# Antibody design against a DUF4248 protein

The target is a DUF4248 domain-containing protein from Segatella copri.

Target sequence: MEQNKDNFKIREYGRMELAAKYCNCIMPESVWKKFRRWMHLYPGLMEQLAAIGYTERSRSFTPAQVRLIVDALGEP

Starting antibody Fv, numbered sequentially along each of its VH and VL chains: VH: QVQLQESGPGLVAPSQSLSITCTVSGFSLTDKSVNWVRQPPGKGLEWLGMIRSDGSTNYNSALKSRLSISKDNSKSQVFLKMNSLHTDDTARYYCARVIRRALDYWGQGTTLTVSS VL: DIVLTQSPASLSASVGETVTITCRASGNARARLAWYQQKQGKSPQLLVYYAEILEDGVPSRFSGSGSGTQYSLKINSLQPDDFGSYYCQHQDNLLVTFGGGTKLEIK

Predicted structure:
Amino acid sequence: MEQNKDNFKIREYGRMELAAKYCNCIMPESVWKKFRRWMHLYPGLMEQLAAIGYTERSRSFTPAQVRLIVDALGEP
Amino acid sequence: QVQLQESGPGLVAPSQSLSITCTVSGFSLTDKSVNWVRQPPGKGLEWLGMIRSDGSTNYNSALKSRLSISKDNSKSQVFLKMNSLHTDDTARYYCARVIRRALDYWGQGTTLTVSS
Amino acid sequence: DIVLTQSPASLSASVGETVTITCRASGNARARLAWYQQKQGKSPQLLVYYAEILEDGVPSRFSGSGSGTQYSLKINSLQPDDFGSYYCQHQDNLLVTFGGGTKLEIK
Repeated sequence: MEQNKDNFKIREYGRMELAAKYCNCIMPESVWKKFRRWMHLYPGLMEQLAAIGYTERSRSFTPAQVRLIVDALGEP
Repeated sequence: QVQLQESGPGLVAPSQSLSITCTVSGFSLTDKSVNWVRQPPGKGLEWLGMIRSDGSTNYNSALKSRLSISKDNSKSQVFLKMNSLHTDDTARYYCARVIRRALDYWGQGTTLTVSS
Repeated sequence: DIVLTQSPASLSASVGETVTITCRASGNARARLAWYQQKQGKSPQLLVYYAEILEDGVPSRFSGSGSGTQYSLKINSLQPDDFGSYYCQHQDNLLVTFGGGTKLEIK
């Protein structure tokens, strides 16, 4: 198992809340655009997220979706 | 602004122990992991280990028996200890921050020479 | 554990040329791959992360690509400031691994 023992809490996050942890951008518009780009560029991640209910209109990530993102992108 | 700086003894005799300190600024050790990497003269980069925000560690399996990484969050310091030094441990030692599965900020490195 | 094999080990090229450095992983690296430039006597500097994303401030003539076990760093229109060593790197949840490096020399 490649399970991470980090202290980054796997829970529900708002999309901007999670994106802000990965991006040091001051401008909120840039934060989401940059984070979304990383999600789309990481191979297979968007397909996995879609399979468990993520859509382009989602305003938050479920705990399962957060697990997928952290497993792909690493801890923030 | 993010900075990391290594300090160490410079010259150490074989069979002794190494202790190097990494002092960080511009981020908290409770938020980010720090990694140690070394580079022997004229050779490539070798990862030594990491310490995570929660204090957990992982080490290069080939060196694990000789390595210990610890930190003091309140002092913004990460410590590398290596026992039973050999001349092959002569290298430049770096600490670096990891984010996005990449080492985005590196210290300038400190040179360790292991010689009789 | 993923092992990274870089090729070539050394490369000579002229200013203005385009060069490609490759990094082969012993198993599926899942785009968890970064590239670094290290100039003589300096610390490594991050160029690319997630196989293809340029770090802020890196010139657009650098590009990363690849998937699975095969990854590349391409430098278009080589500049004198580009000579030095290049390393690929992989990180899973437990380990960090570097390739053996590629030394880029200007003819």

The structures and the effects on binding described here all come from computation, not experiment.

## CDR-L1, CDR-H1 and CDR-H2

What happens when VL R32→N is made in CDR-L1 of the starting design?

Result: The substitution is predicted to impair binding. VL R32 makes a hydrogen bond to the backbone of target D71, whereas the mutant cannot be placed on the target with confidence. Asparagine can also donate hydrogen bonds, but it is much shorter and uncharged, so it probably cannot reach the same partner. The starting design remains the current lead.

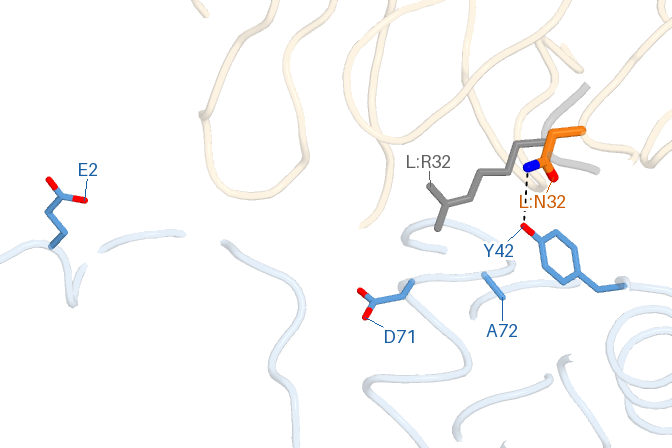
VL R32→N is shown near target Y42, D71 and A72, with the old side chain in gray, the new one in orange and the target's residues in blue. Only one of the repeated predictions is pictured each time, with dashes for its possible hydrogen bonds; a bond that most other predictions lack is treated as absent in the text.

How does VH K32→M, in CDR-H1, compare with the current lead?

Result: This mutant ranks worse. VH K32 rests against P76, the last residue of the target sequence, and with methionine the model finds no reliable binding arrangement. Methionine has a similar length and could in principle lie against a proline, which suggests that lysine's charged tip matters as well as its hydrocarbon stem. Lysine stays.

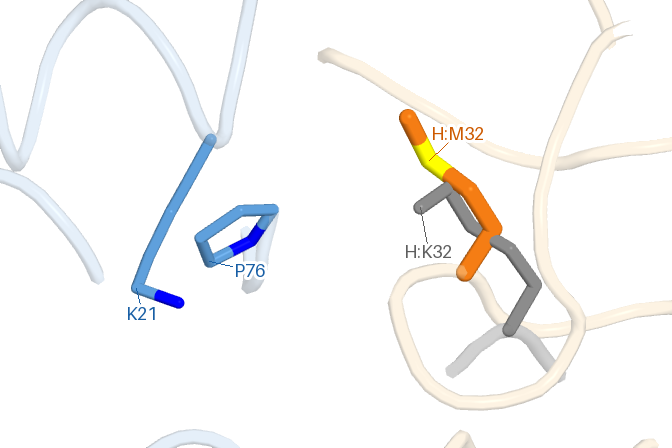
VH K32→M is shown with target K21 and P76.

What is the effect of VH R52→Y in CDR-H2?

Result: Tyrosine is predicted to be deleterious and is not kept. VH R52 has no consistent contact with the target in the current lead, yet replacing it leaves the placement of the antibody uncertain. No lost contact explains this. A positive charge may suit the nearby acidic target residues D6 and E75, or a rigid ring may fit the space poorly.

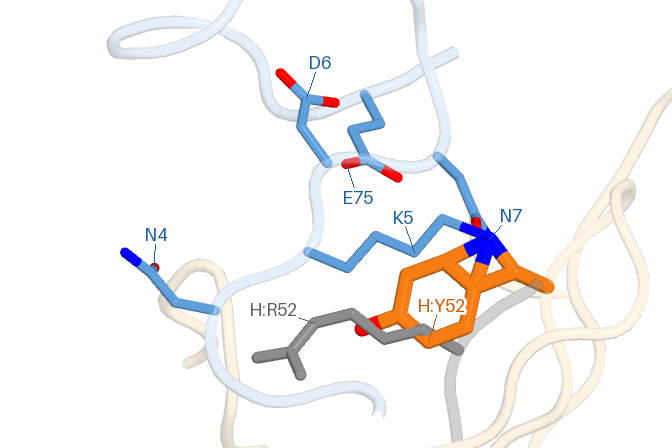
VH R52→Y is shown with target N4, K5, D6, N7 and E75.

Back in CDR-H1, how does VH K32→A fare?

Result: Alanine is expected to hurt binding. A methyl group offers little to replace the contact between VH K32 and target P76, and the mutant yields no dependable model of the complex. Since both a long and a short nonpolar residue rank below lysine, the amino group is a plausible common factor. The current lead is unchanged.

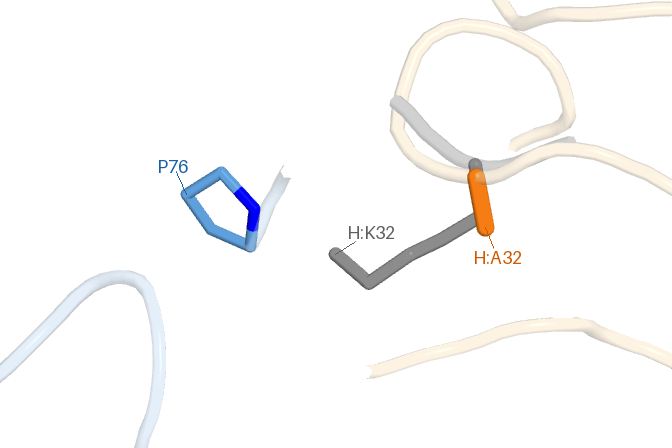
VH K32→A is laid onto the earlier design's pose, beside target P76.

## CDR-L2, CDR-H3 and CDR-L3

What does VL D56→S do in CDR-L2?

Result: It is predicted to be damaging. VL D56 forms a salt bridge with K34, on a helix of the target. Serine is polar but has no negative charge to pair with lysine, and the mutant's position on the target becomes doubtful. The lost charge pair is the likely cause, and aspartate is retained.

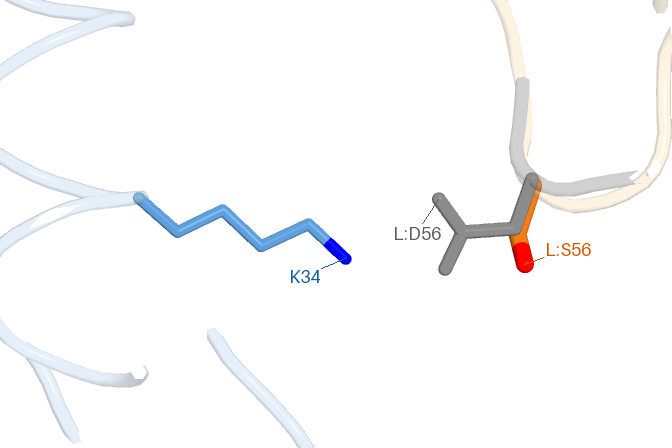
VL D56→S is laid onto the earlier design's pose, next to target K34.

What follows from VH R101→D in CDR-H3?

Result: The mutant ranks worse and is set aside. VH R101 hydrogen-bonds to the backbone of target D71 and A72 and lies against target L73 and G74. With aspartate, no trustworthy complex emerges.

These target residues lie where a helix ends, and such sites tend to expose backbone carbonyl oxygens that welcome a positive hydrogen-bond donor. Aspartate is short, cannot donate those bonds and brings a negative charge toward target D71. Any of these differences could contribute.

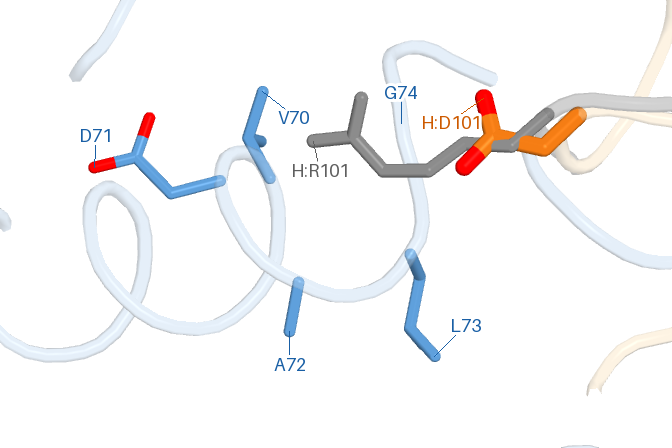
VH R101→D is shown against the target segment from V70 to G74.

And the neighboring CDR-H3 substitution, VH R100→Y?

Result: Binding is predicted to suffer. VH R100 lies against target W38, while the tyrosine mutant has no well-defined binding mode. An arginine beside a tryptophan can draw on the attraction between a positive charge and an aromatic face. Tyrosine offers a flat surface too, but it may lack the charge or flexibility this site needs. Arginine stays in place.

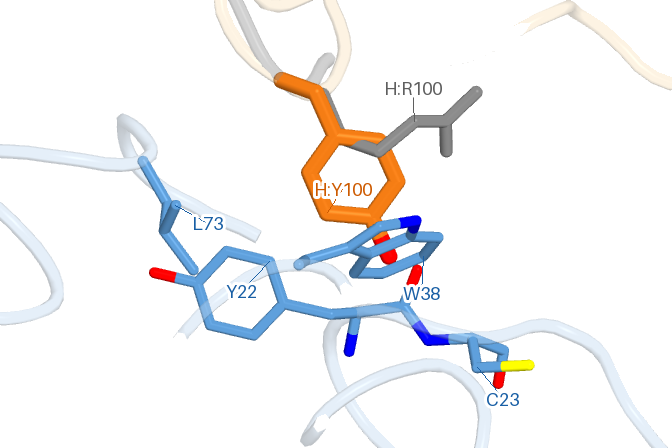
VH R100→Y is laid onto the earlier design's pose, with target Y22, C23, W38 and L73.

Returning to CDR-L2, what does VL D56→T do?

Result: Threonine is predicted to impair binding. Like serine, it cannot reproduce the salt bridge from VL D56 to target K34, and the docking is again uncertain. Both mutants suggest that a small hydroxyl side chain is no substitute for the negative charge. The starting design is still the current lead.

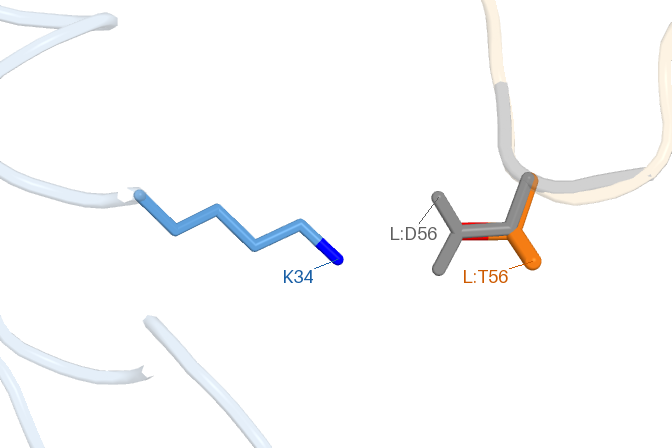
VL D56→T is laid onto the earlier design's pose, with target K34 alongside.

How does VL N93→L, in CDR-L3, rank?

Result: It ranks worse, so asparagine is kept. VL N93 touches target E2, in the polar stretch at the start of the target chain. The leucine mutant cannot be positioned reliably. Leucine is roughly the size of asparagine but wholly nonpolar, which may be a poor match for these charged and polar surroundings.

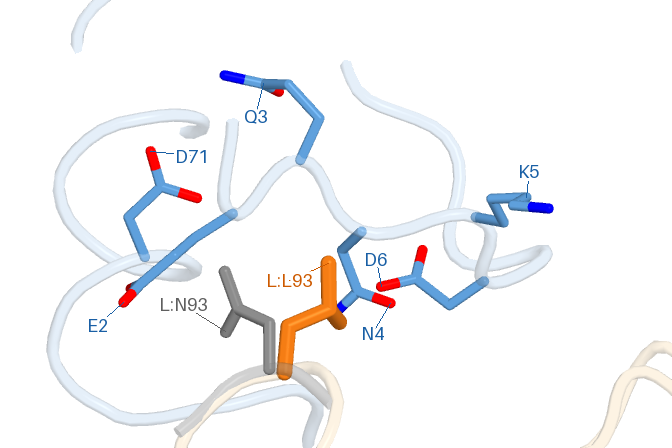
VL N93→L is laid onto the earlier design's pose, near target residues E2 to D6 and D71.

## CDR-L2 and CDR-L1

What is the effect of VL E52→F in CDR-L2?

Result: The substitution is predicted to be advantageous. Neither glutamate nor phenylalanine keeps up a contact with the target at this position. The gains appear elsewhere: VH R100 adds a hydrogen bond to the backbone of target Y22, and VL L94 comes to rest on target Q3.

Any benefit therefore seems indirect, perhaps through the shape or charge of the loop, and the contacts do not reveal how it arises. This mutant becomes the current lead.

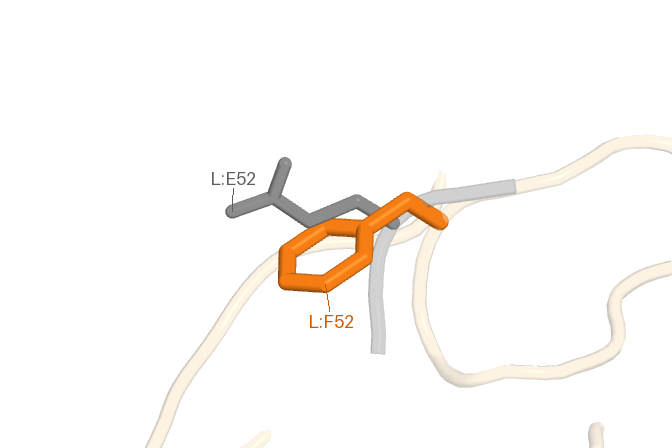
VL E52→F is shown with no target residue close enough to be drawn.

With VL F52 in place, what does VL A31→I do in CDR-L1?

Result: Isoleucine is expected to help binding. VL A31 touches only target P43, whereas the larger, branched side chain reaches both target Y42 and P43. An aromatic ring and a proline make a good surface for a hydrophobic residue, and fuller coverage of it probably accounts for the gain.

Some contacts disappear in exchange. VL Y50 leaves target Y42, VL L94 leaves target Q3, and VH S56 loses a hydrogen bond to target N7. Even so, VL I31 joins VL F52 in the current lead.

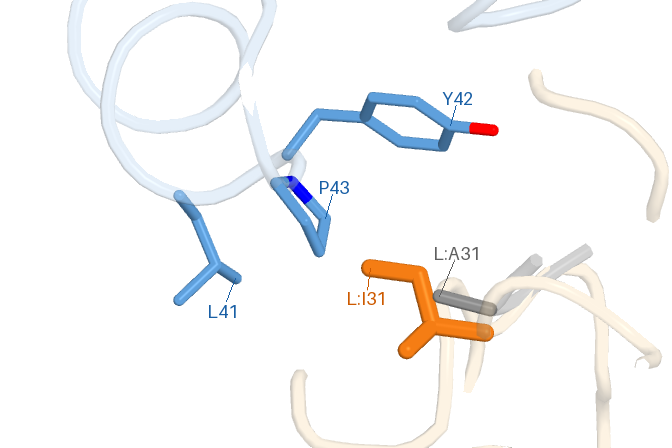
VL A31→I is shown with target L41, Y42 and P43.

How does VL Y50→F, in CDR-L2, fare in this background?

Result: Phenylalanine is predicted to be deleterious. VL Y50 sits against target W38 and L73 and hydrogen-bonds to the backbone of that leucine. Phenylalanine still touches target L73 and trades target W38 for Y42, but it has no hydroxyl to make the bond.

Elsewhere, VH R52 gains a contact with target N7, which evidently does not compensate. The missing hydrogen bond is the simplest explanation, and tyrosine is retained.

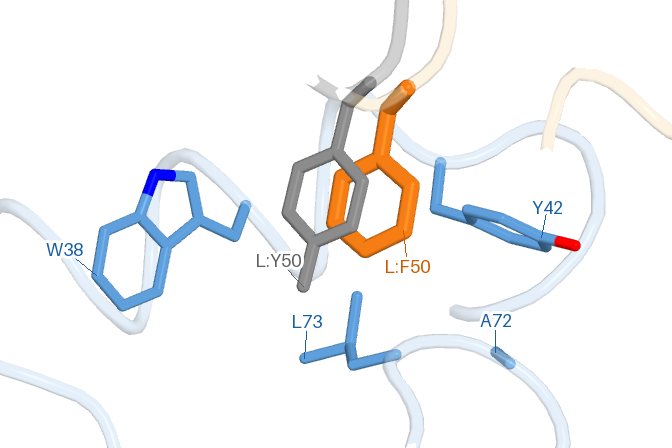
VL Y50→F is shown among target W38, Y42, A72 and L73.

## CDR-H2 and CDR-L2

What comes of VH D54→S in CDR-H2?

Result: This change is predicted to improve binding. VH D54 lies against target N7 and hydrogen-bonds to it through the antibody's backbone. Serine makes the hydrogen bond with its side chain instead. Its neighbors also engage, as VH R52 settles against target N7 and VH S56 regains its hydrogen bond to the same residue.

A small, neutral hydroxyl may let the loop gather more closely around the asparagine, and removing a negative charge near target D6 could also help. The current lead now carries VH S54 along with VL I31 and VL F52.

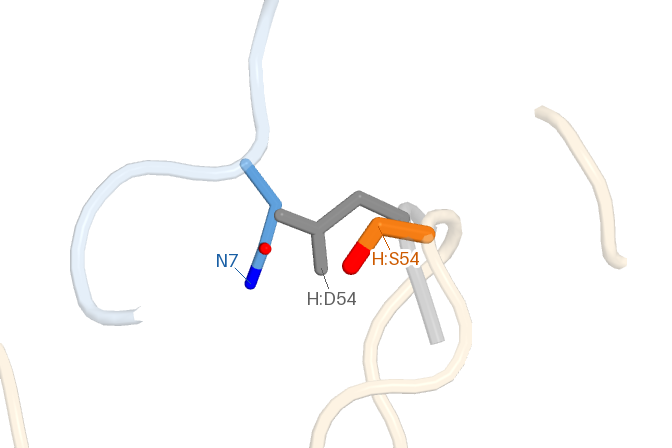
VH D54→S is shown beside target N7.

What does VL I53→V do in CDR-L2?

Result: The mutant ranks better and becomes the current lead. VL I53 touches R37, W38 and L41 on a helix of the target, while valine, one carbon smaller, touches only target R37. The design improves despite losing contacts, so the contacts alone do not account for the result. One possibility is that isoleucine crowds the helix and valine allows an easier fit.

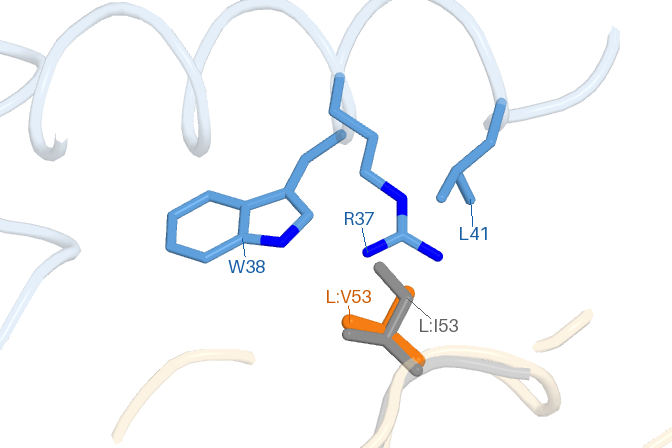
VL I53→V is shown with target R37, W38 and L41.

With VH S54 and VL V53 now present, how does VL Y50→F compare?

Result: It is again predicted to be damaging, and tyrosine stays. This time phenylalanine preserves the ring's contacts with both target W38 and L73, and only the hydrogen bond to the backbone of target L73 is lost. That bond is missing in both backgrounds, which strengthens the inference that the hydroxyl itself matters.

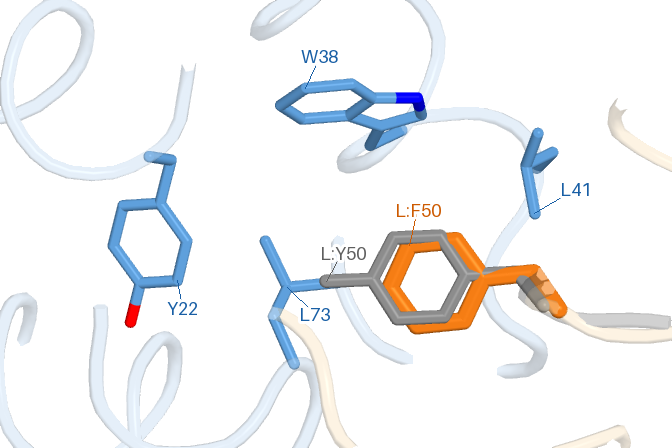
VL Y50→F is shown with target Y22, W38, L41 and L73.

## The whole complex

The best design overall combines VH D54→S with VL A31→I, VL E52→F and VL I53→V. It ranks far better than the starting design, and its interface is predicted with confidence.

Final sequence: VH: QVQLQESGPGLVAPSQSLSITCTVSGFSLTDKSVNWVRQPPGKGLEWLGMIRSSGSTNYNSALKSRLSISKDNSKSQVFLKMNSLHTDDTARYYCARVIRRALDYWGQGTTLTVSS VL: DIVLTQSPASLSASVGETVTITCRASGNARIRLAWYQQKQGKSPQLLVYYAFVLEDGVPSRFSGSGSGTQYSLKINSLQPDDFGSYYCQHQDNLLVTFGGGTKLEIK

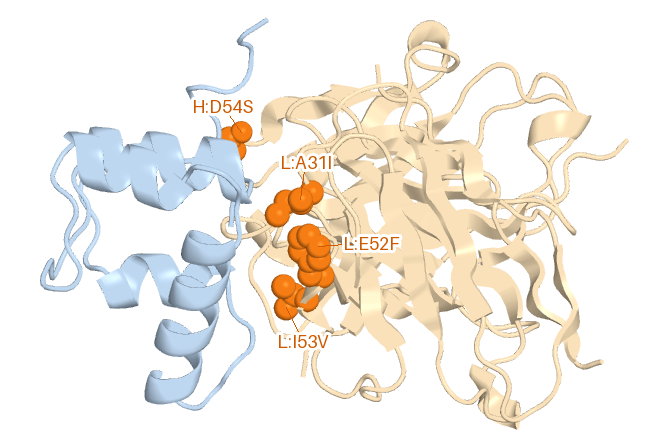
The whole final complex is shown with the target in pale blue, the antibody in pale orange and the side chains that differ from the start as orange spheres.

## What this target wants from a binder

The predictions favor hydrogen-bond donors aimed at the target's backbone around D71 to L73. VH R101 reaches target D71 and A72, VL R32 reaches target D71 and also bonds to target Y42, and the hydroxyl of VL Y50 reaches target L73. Aspartate, asparagine and phenylalanine, respectively, rank worse at those positions.

They also favor keeping the other charged residues that contact the target. VL D56 pairs with target K34. In the final model, VH R100 lies on target W38 and bonds to the backbone of target Y22, VH K32 touches target P76 and bonds to the backbone of target K21, and VH R52 forms a salt bridge with target E75. Every uncharged replacement tried at these sites is predicted to impair binding.

Hydrophobic size needs to match the site. The larger isoleucine is preferred at VL 31, against target L41, Y42 and P43, and the smaller valine at VL 53, beside target R37. Phenylalanine is favored over glutamate at VL 52, apparently indirectly. The polar start of the target chain suits polar partners, with VH S54 and VH S56 bonding to target N7 and asparagine preferred over leucine at VL 93.

Other contacts in the final model go untested by substitution, including VL Y49 with target W38, the backbone of VL R30 with target Y42, VH I99 with target Y22, and VH R97 and VH D104 with target N24. Overall, the predictions argue against removing the contacting charges, shortening the donors that reach the target's backbone or taking the hydroxyl off VL Y50.